An arginine on a target helix, one of only two charged residues at a site made up mostly of small, nonpolar and uncharged polar side chains, sat directly beneath the first heavy-chain loop of the starting antibody. The target was an antibiotic biosynthesis monooxygenase from Paludibaculum, and the binder was an antibody Fv. Structures and binding effects alike were computed from models; none was measured.

Target sequence: MIAQPGKEEMVRQELLSLIEPTRAEAGNVDYFLHESIESPGHFLFYENWVSEEALAEHAQTPYLQRLGSLVPVMLTGAPRLFKLRRLA

Starting heavy and light chains: VH: QVQLVQSGAEVKKPGASVKVSCRASGYTINDYAMSWVRQAPGQGLEWMGWISAAARKTDYSQKLQGRVTMTTDTSTNTVYMELRTLQSDDTAVYYCARIVLDIFSERQQGTLDVWGQGTTVTVSS VL: DVVMTQSPLSLPVTLGQPASISCRSSQSLVDSDGDNYLNWFQQGPGQSPRRLIYKGSNRASGVPDRFSGSGSGTDFTLKISRVEAEDVGVYYCMQTFQSPLTFGGGTKVEIK

A model of the two together, with the target as the first chain:
């Protein structure tokens, strides 16, 4: 996720607001937000979910829906999702 | 129990305006955008536009551009649609419908998951 | 504007028998990720529409599994495996690929 120029702090606060409610979801295992040291305003979530269904339910939550409506006004593009299998 | 409850039926004369309310319960309108869709008697569904309170944005169908205004009141959790310069072919049932986004899709596809009960607006001379 | 064309316009069916409704778009509704921007709604007599299917094939919460959506790109199908009395009404497809959002003309399902 990359904030539009001048929107970096707004994006940071909106993404931080997702942490507590997401970690309270029954299907959430891990949910960590990172910001690039070299490129402030570039953000990354590291997440683990019990199933793809749990992730899909997360995407339908009010706080994710709010984030989605803000994408055009605060981010340079739609968030990219990479599904991974942990090897170590 | 997400619900959308709309204001009551309206009878209007040509040239007048109507303002239909849509009160949400079970969620805050700041979290989801709202669409308006109308249905003329015996006809299909026509999209009118949408409003996002969070983004402070609207998008109106080009057919209605200049005649329609959508607003929100977050303190009452209510969305409004006003249609001005009414004509007889604006006679329809007007629905509000909540937009749910797929935030990870390339185009952020939206759909209409919850609909209000509809508000009948009759325009007659 | 994206034109949505439904067929048939009227579909009399026998209780317990399958029903199939077609929806075609004037342009592809699939993006580069393979997502289809197509939805299905049902409007019972005197009722508001309710969502049945989103993204071409996903059933909305609370929708019975006798409803299924299929197709991709420009051709989409809604199937009811065994029609029940409460399934009567008008069915609409809707595209969300681009503004303005557009609906098909509707297919009226009724028990014969």
């Amino acid at each position: 996720m990359i904030a539009q120029p001048g929107k970096e702090e707004m994006v940071r606060q909106e993404l931080l607001s997702l942490i507590e409610p997401t970690r309270a979801e029954a299907g959430n295992v891990d949910y960590f937000l990172h910001e690039s040291i070299e490129s402030p305003g570039h953000f990354l979530f590291y997440e683990n979910w019990v199933s793809e269904e749990a992730l899909a339910e997360h995407a339908q939550t009010p706080y994710l829906q709010r984030l989605g409506s803000l994408v055009p006004v605060m981010l340079t593009g739609a968030p990219r999702l990479f599904k991974l299998r942990r090897l170590a | 129990q997400v619900q959308l409850v709309q204001s009551g039926a309206e009878v209007k004369k040509p040239g007048a305006s109507v303002k239909v309310s849509c009160r949400a319960s079970g969620y805050t309108i700041n979290d989801y955008a709202m669409s308006w869709v109308r249905q003329a008697p015996g006809q299909g569904l026509e999209w009118m536009g949408w409003i996002s309170a969070a983004a402070r944005k609207t998008d109106y169908s080009q057919k209605l551009q200049g005649r329609v205004t959508m607003t929100t009141d977050t303190s009452t959790n209510t969305v409004y649609m006003e249609l001005r310069t009414l004509q007889s072919d604006d006679t329809a049932v007007y629905y509000c419908a909540r937009i749910v986004l797929d935030i990870f899709s390339e185009r952020q596809q939206g759909t209409l998951d919850v609909w209000g009960q509809g508000t009948t607006v009759t325009v007659s001379s | 504007d994206v034109v949505m064309t439904q067929s048939p316009l009227s579909l009399p069916v026998t209780l317990g028998q399958p029903a199939s409704i077609s929806c075609r778009s004037s342009q592809s509704l699939v993006d580069s990720d393979g997502d289809n921007y197509l939805n299905w709604f049902q409007q019972g007599p005197g009722q508001s529409p309710r969502r049945l299917i989103y993204k071409g094939s996903n059933r909305a919460s609370g929708v019975p599994d006798r409803f299924s959506g299929s197709g991709s790109g420009t051709d989409f199908t809604l199937k009811i495996s065994r029609v029940e009395a409460e399934d009567v009404g008008v069915y609409y497809c809707m595209q969300t690929f681009q503004s303005p959002l557009t609906f098909g003309g509707g297919t009226k399902v009724e028990i014969k």

Residues were numbered sequentially along each chain. The arginine was target Arg66. Heavy Asp31 packed against it and against Pro62, and paired with it backbone to backbone. Beside Asp31, the side chain of heavy Tyr32 hydrogen-bonded to the backbone of Gln60 and packed on Pro62 and Gln65. In CDR-H2, heavy Ala54 and Ala55 lay against Leu70 and Val73. CDR-H3 supplied the rest: Leu101 packed on Gly68 and Ser69 while its backbone hydrogen-bonded to Gln65, Ile103 met Leu64 and Gly68, Phe104 met Pro79 and Leu81, and Gln108 hydrogen-bonded to the backbone of Gly68 and packed on Val71. The light chain supplied none of these contacts. This design was the first reference.

## Mutant 1: CDR-H1 and CDR-H3

With phenylalanine in place of heavy Tyr32, isoleucine in place of heavy Gln108 and arginine in place of heavy Gln109, the mutant was predicted to bind about as well as the reference, which was kept. Phe32 still packed on Pro62 and Gln65 but lost the hydrogen bond to Gln60. Ile108 gave up its hydrogen bond to Gly68 and packed on Gly68, Val71 and Ala78 instead. Arg109, like Gln109, had no steady target contact. The added nonpolar packing may have offset the lost hydrogen bonds.

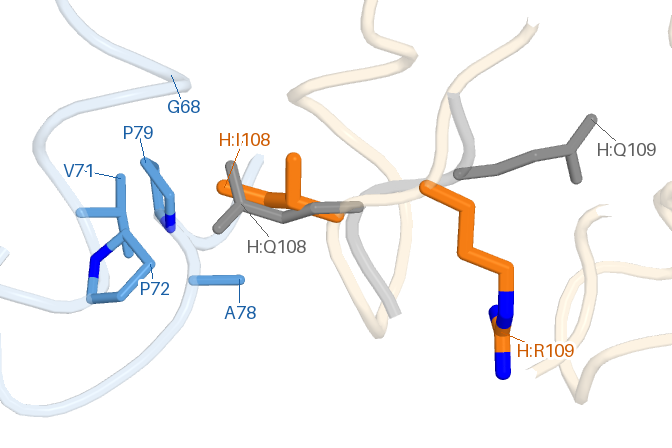
Heavy Gln108 to isoleucine and Gln109 to arginine, with the old side chains in gray, the new ones in orange and target residues Gly68, Val71, Pro72, Ala78 and Pro79 in blue. Only one of the repeated predictions is pictured each time, with dashes for its possible hydrogen bonds; some don't hold up in repeat predictions, and the text doesn't count them.

## Mutant 2: CDR-H3

Alanine in place of heavy Ile103, tyrosine in place of heavy Phe104 and leucine in place of heavy Glu106 gave a poorer predicted binder, and the reference stayed. Ala103 kept Leu64 but lost Gly68. Tyr104 kept Leu81 and exchanged Pro79 for Ala59, while Leu106 gained packing on Val71. The smaller nonpolar surface of Ala103 probably contributed, though the three edits were not separated.

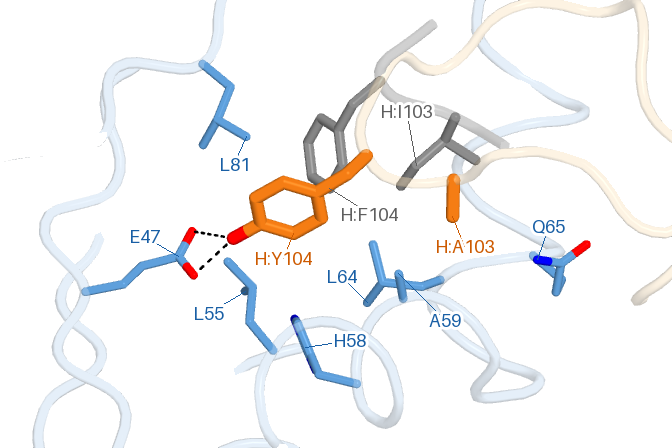
Heavy Ile103 to alanine and Phe104 to tyrosine, near target Ala59, Leu64, Gln65 and Leu81.

## Mutant 3: CDR-H2 and CDR-H3

Aspartate in place of heavy Ala54, together with leucine in place of heavy Ile103, was expected to make a much weaker binder; the reference did not change. Ala54 had packed on Leu70, and Ile103 on Leu64 and Gly68. The model gave no reliable placement for the mutant, so its new contacts could not be described. A charge beside nonpolar Leu70 was a plausible liability, but the leucine edit may have mattered as much.

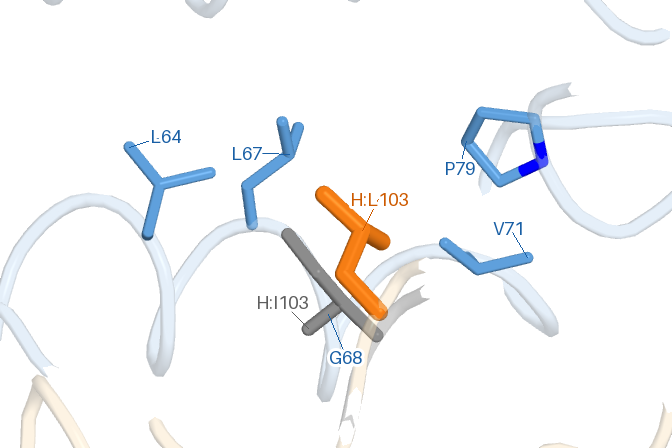
Heavy Ile103 to leucine, near target Leu64, Leu67, Gly68, Val71 and Pro79.

## Mutant 4: CDR-H1 and CDR-H3

This mutant carried asparagine in place of heavy Asp31, valine in place of heavy Ile99, serine in place of heavy Val100 and phenylalanine in place of heavy Leu101. It came out behind in the prediction, leaving the reference as it was. Asp31 had faced Arg66 and Pro62, and Leu101 had packed on Gly68 and Ser69; Ile99 and Val100 had made only marginal contact. The mutant's pose was too uncertain to read. Losing the negative charge near Arg66 may have been one cost among four edits.

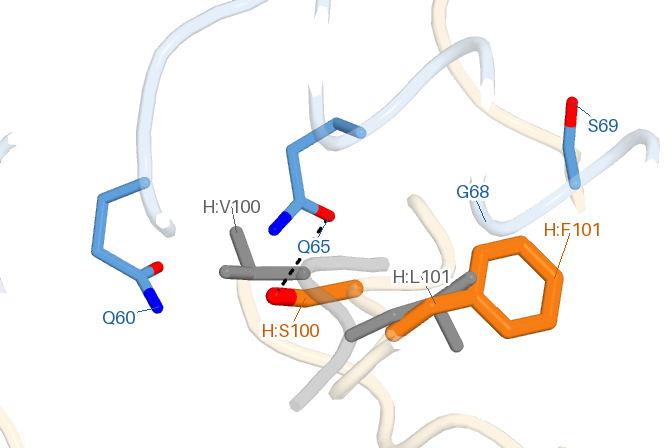
Heavy Val100 to serine and Leu101 to phenylalanine, near target Gln60, Gln65, Gly68 and Ser69.

## Mutant 5: all three heavy-chain loops

Valine in place of heavy Tyr32, valine in place of heavy Ala54 and threonine in place of heavy Ile103 were predicted to impair binding severely, so the reference was retained. The three original residues had covered Pro62 and Gln65, Leu70, and Leu64 with Gly68, respectively. No dependable arrangement emerged for the replacements. Valine lacks the aromatic ring that packed on Pro62 and Gln65, a likely but unisolated part of the loss.

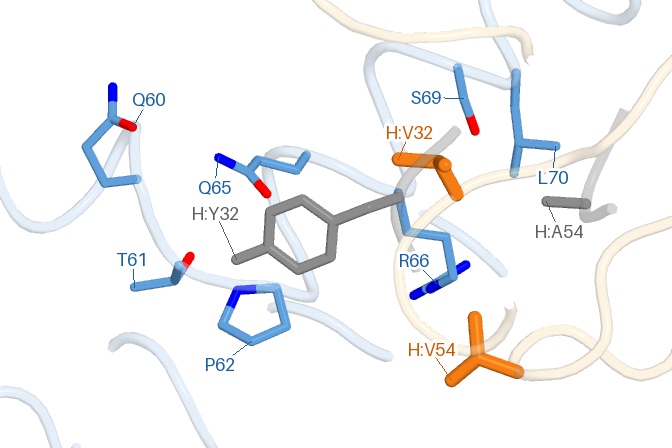
Heavy Tyr32 to valine and Ala54 to valine, near target Gln60, Pro62, Gln65, Arg66 and Leu70.

## Mutant 6: CDR-H3

Methionine in place of heavy Leu101 and valine in place of heavy Phe104 made a far poorer predicted binder, and the reference held. Leu101 had packed on Gly68 and Ser69, with its backbone bonded to Gln65; Phe104 had packed on Pro79 and Leu81. The mutant interface could not be modelled with confidence. Valine offers much less surface than phenylalanine, which may have weakened the packing there, but the methionine could also have been responsible.

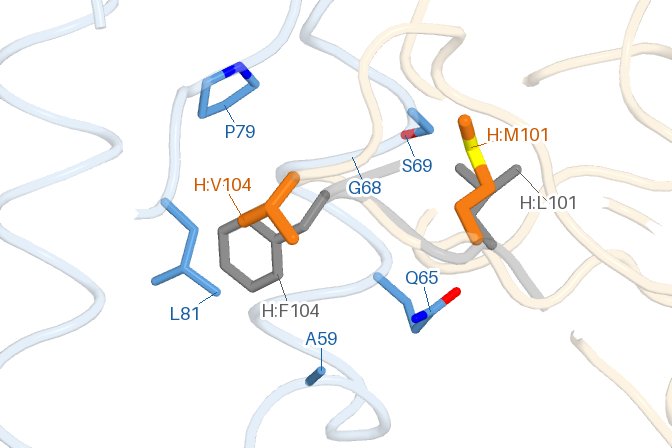
Heavy Leu101 to methionine and Phe104 to valine, near target Gln65, Gly68, Ser69, Pro79 and Leu81.

## Mutant 7: all three heavy-chain loops

Here the edits were serine in place of heavy Asp31, aspartate in place of heavy Tyr32, valine in place of heavy Ala54 and proline in place of heavy Ser105. The mutant was expected to be a much weaker binder, and the reference was unchanged. Asp31, Tyr32 and Ala54 had all packed on the target, whereas Ser105 had only grazed Ala78. The new contacts were not resolved. Asp32 replaced an aromatic ring with a small charged group, a probable handicap against Pro62, though four edits were made at once.

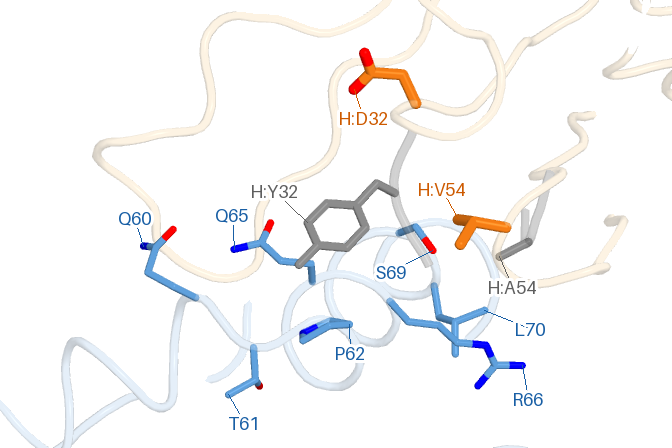
Heavy Tyr32 to aspartate and Ala54 to valine, near target Gln60, Pro62, Gln65, Arg66 and Leu70.

## Mutant 8: CDR-H1 and CDR-H3

Serine in place of heavy Thr28, threonine in place of heavy Asn30, glutamate in place of heavy Arg107 and glycine in place of heavy Gln108 left predicted binding essentially level, and the reference remained. Gly108 lost both the hydrogen bond to Gly68 and the packing on Val71. Thr30 gained a backbone hydrogen bond to Arg66, and Ile103 newly packed on Ala59. Positions 28 and 107 had no steady target contact before or after. The gains may have balanced the loss at position 108.

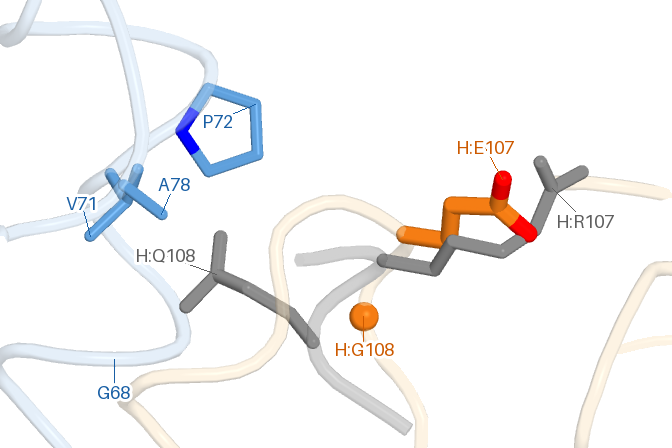
Heavy Arg107 to glutamate and Gln108 to glycine, near target Gly68, Val71, Pro72 and Ala78.

## Mutant 9: CDR-H3 and the light chain

Arginine in place of heavy Gln109 and tyrosine in place of light Asp33 were predicted to improve binding, and both were carried forward in a new reference. Neither edited position had a steady target contact before or after. Around them, Ile103 exchanged Gly68 for Ala59, Gln108 gained Pro72, Leu101 lost Ser69 and Phe104 lost Pro79. These mixed shifts did not explain the improvement.

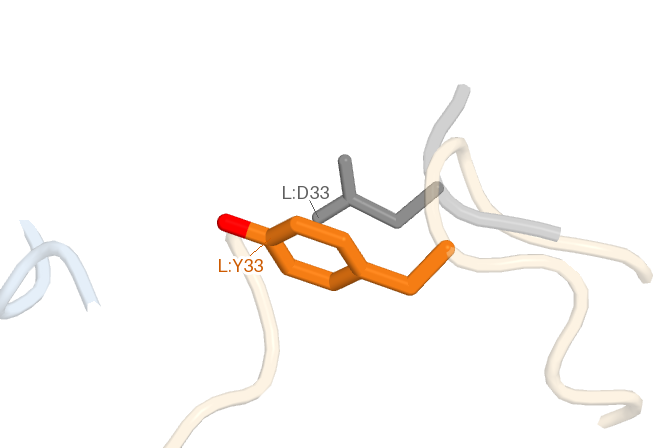
Light Asp33 to tyrosine, with no target residue close enough to be drawn.

## Mutant 10: CDR-H1

Threonine in place of heavy Asn30 and phenylalanine in place of heavy Tyr32 produced no real change in predicted binding, so the reference from mutant 9 stood. Thr30, like Asn30, made only slight contact with Arg66. Phe32 lost the hydrogen bond to Gln60 but kept Pro62 and Gln65, and Phe104 regained Pro79. Retaining the aromatic ring probably preserved most of what position 32 contributed.

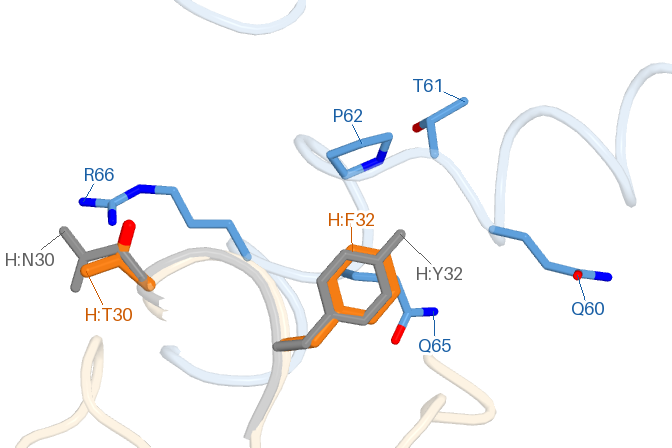
Heavy Asn30 to threonine and Tyr32 to phenylalanine, near target Gln60, Pro62, Gln65 and Arg66.

## Mutant 11: CDR-H1 and CDR-H3

Methionine in place of heavy Asn30, asparagine in place of heavy Tyr32 and phenylalanine in place of heavy Val100 came out far behind in the prediction; the reference was not replaced. Tyr32 had been the main contact of the three, since Asn30 and Val100 had touched the target only lightly. No trustworthy pose was obtained. Asparagine is polar but has no ring to pack on Pro62, which may have hurt, alongside two untested contributions.

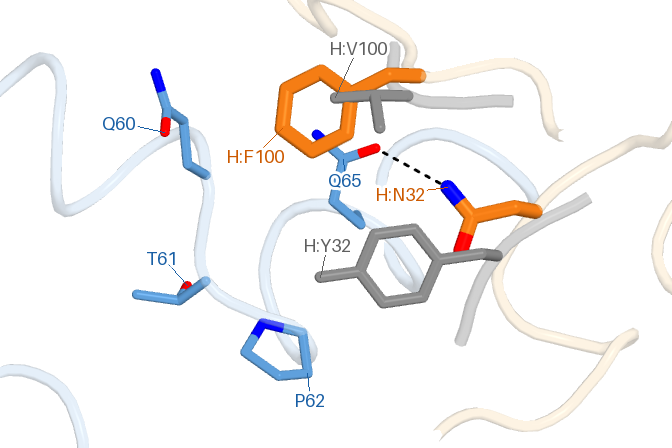
Heavy Tyr32 to asparagine and Val100 to phenylalanine, near target Gln60, Pro62 and Gln65.

## Mutant 12: CDR-H2 and CDR-H3

Asparagine in place of heavy Ser52, leucine in place of heavy Lys57 and threonine in place of heavy Val100 gave a weaker predicted binder, and the reference persisted. Asn52 gained packing on Ser69 and a side-chain hydrogen bond to its backbone. Leu57 packed on Pro72, where Lys57 had packed on Val73. Thr100 kept the same faint contact with Gln60 and Gln65. The contacts did not account for the decline.

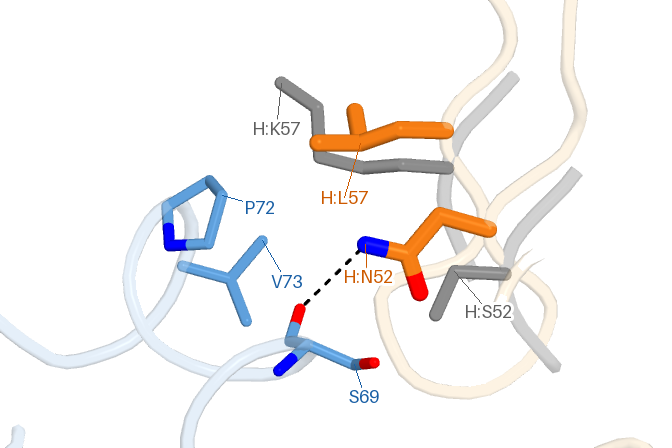
Heavy Ser52 to asparagine and Lys57 to leucine, near target Ser69, Pro72 and Val73.

## Mutant 13: CDR-H2, CDR-H3 and the light chain

Leucine in place of heavy Lys57, alanine in place of heavy Ser105 and leucine in place of light Val30 made a better predicted binder, and all three joined the reference. Leu57 packed on both Pro72 and Val73, whereas Lys57 had reached only Val73. Ala105 still barely met Ala78, and light position 30 remained without a steady contact. A nonpolar side chain suited this nonpolar pair and may have helped, though the edits were not tested apart.

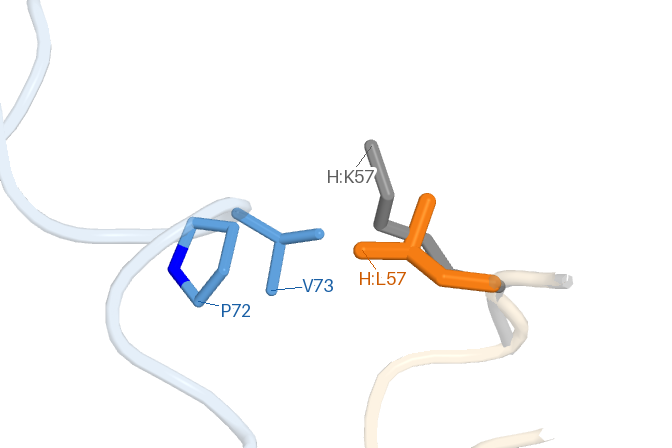
Heavy Lys57 to leucine, near target Pro72 and Val73.

## Mutant 14: CDR-H2 and CDR-H3

Leucine in place of heavy Ala55, threonine in place of heavy Val100, glutamate in place of heavy Leu101 and valine in place of heavy Ile103 were predicted to impair binding badly, and the reference was kept. Ala55 had packed on Val73, Leu101 on Gly68 and Ser69, and Ile103 on Ala59, Leu64 and Gln65. The altered interface had no credible model. Glutamate put a charge where a nonpolar side chain had packed, one likely problem among several possible ones.

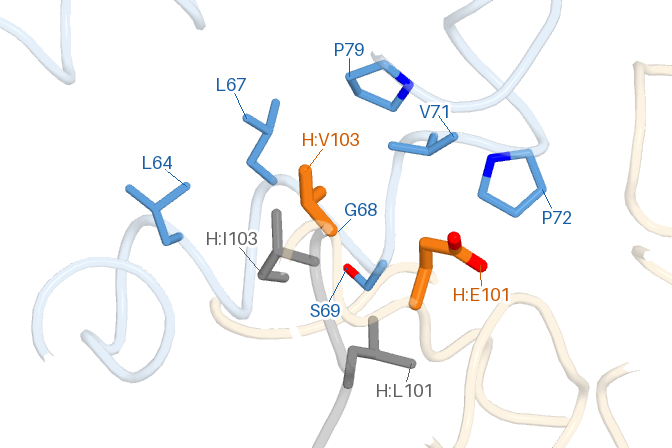
Heavy Leu101 to glutamate and Ile103 to valine, near target Leu64, Gly68, Ser69 and Val71.

## Mutant 15: CDR-H2 and CDR-H3

Tyrosine in place of heavy Ala55, isoleucine in place of heavy Leu101 and leucine in place of heavy Phe104 yielded a far weaker predicted binder, leaving the reference in place. Ala55 had packed on Val73, Leu101 on Gly68 and Ser69, and Phe104 on Leu81. The mutant's own contacts remained undetermined. Tyrosine is much bulkier than alanine and may not have fitted beside Val73, but no single edit could be blamed.

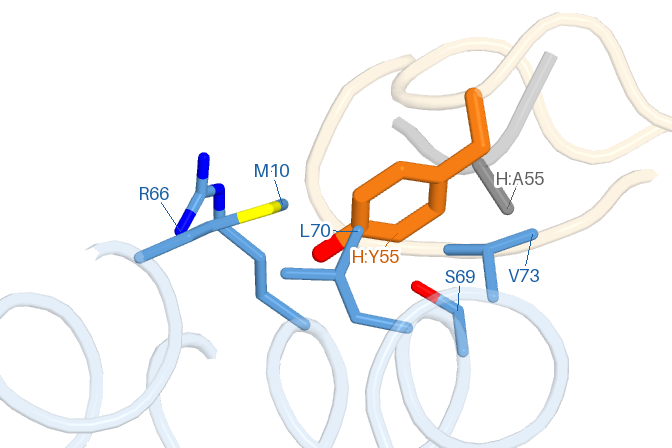
Heavy Ala55 to tyrosine, laid onto the earlier design's pose, near target Arg66, Ser69, Leu70 and Val73.

## Mutant 16: CDR-H1 and CDR-H3

Threonine in place of heavy Asn30, phenylalanine in place of heavy Tyr32, isoleucine in place of heavy Ala33 and leucine in place of heavy Val100 came out ahead in the prediction, and all four entered the reference. Phe32 kept Pro62 and Gln65 without the hydrogen bond to Gln60. Ile33 gained Ser69, Leu100 packed firmly on Gln60 and Gln65, and Phe104 regained Pro79. Because the first two edits had been neutral together in mutant 10, the larger side chains at 33 and 100 probably supplied much of the gain.

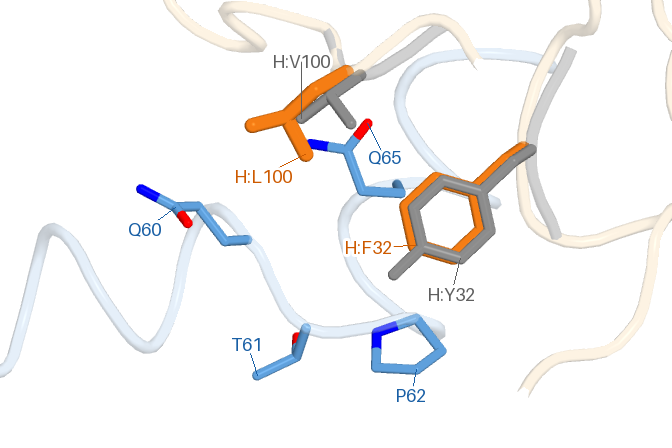
Heavy Tyr32 to phenylalanine and Val100 to leucine, near target Gln60, Pro62 and Gln65.

## Final design

Mutant 16 was the overall best, and was predicted to bind far better than the starting design. It combined the edits of mutants 9, 13 and 16, and its modelled interface was confident.

Final heavy and light chains: VH: QVQLVQSGAEVKKPGASVKVSCRASGYTITDFIMSWVRQAPGQGLEWMGWISAAARLTDYSQKLQGRVTMTTDTSTNTVYMELRTLQSDDTAVYYCARILLDIFAERQRGTLDVWGQGTTVTVSS VL: DVVMTQSPLSLPVTLGQPASISCRSSQSLLDSYGDNYLNWFQQGPGQSPRRLIYKGSNRASGVPDRFSGSGSGTDFTLKISRVEAEDVGVYYCMQTFQSPLTFGGGTKVEIK

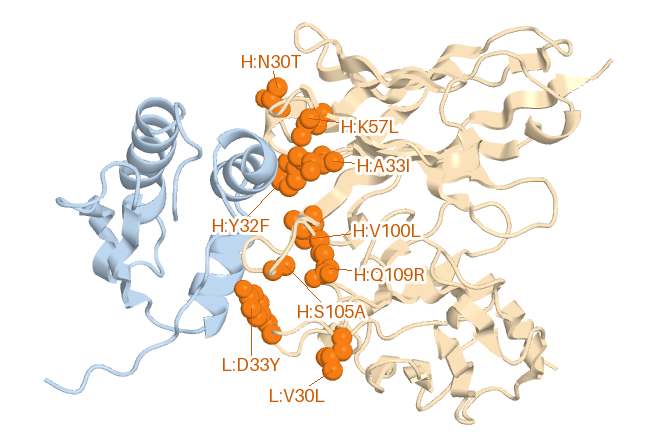
The whole final complex, with the target in pale blue, the binder in pale orange and side chains changed from the start as orange spheres.

## What the target favored

The predictions favored a heavy-chain interface. At position 32 they favored an aromatic side chain: phenylalanine was tolerated repeatedly, while every mutant with valine, aspartate or asparagine there fell far behind. Keeping Asp31 near Arg66 was also favored, although its replacements were never tested alone.

In CDR-H2, small alanines at 54 and 55 suited Leu70 and Val73; every mutant with a larger residue at either position did much worse, always alongside other edits. Leucine at 57 suited Pro72 and Val73 in the final design, but also appeared in the weaker mutant 12, so its benefit was conditional.

In CDR-H3, the predictions favored retaining Leu101, Ile103 and Phe104, since every mutant altering any of them lost ground, even with similar nonpolar replacements. Leucine at 100 appeared in a gain, whereas serine, threonine and phenylalanine appeared only in losses. Position 108 was more forgiving, accepting isoleucine or glycine without clear change. The main things to avoid were charge or excess bulk against the small nonpolar patches, and loss of the ring at 32. The light-chain edits accompanied gains without touching the target, so their value remained unexplained.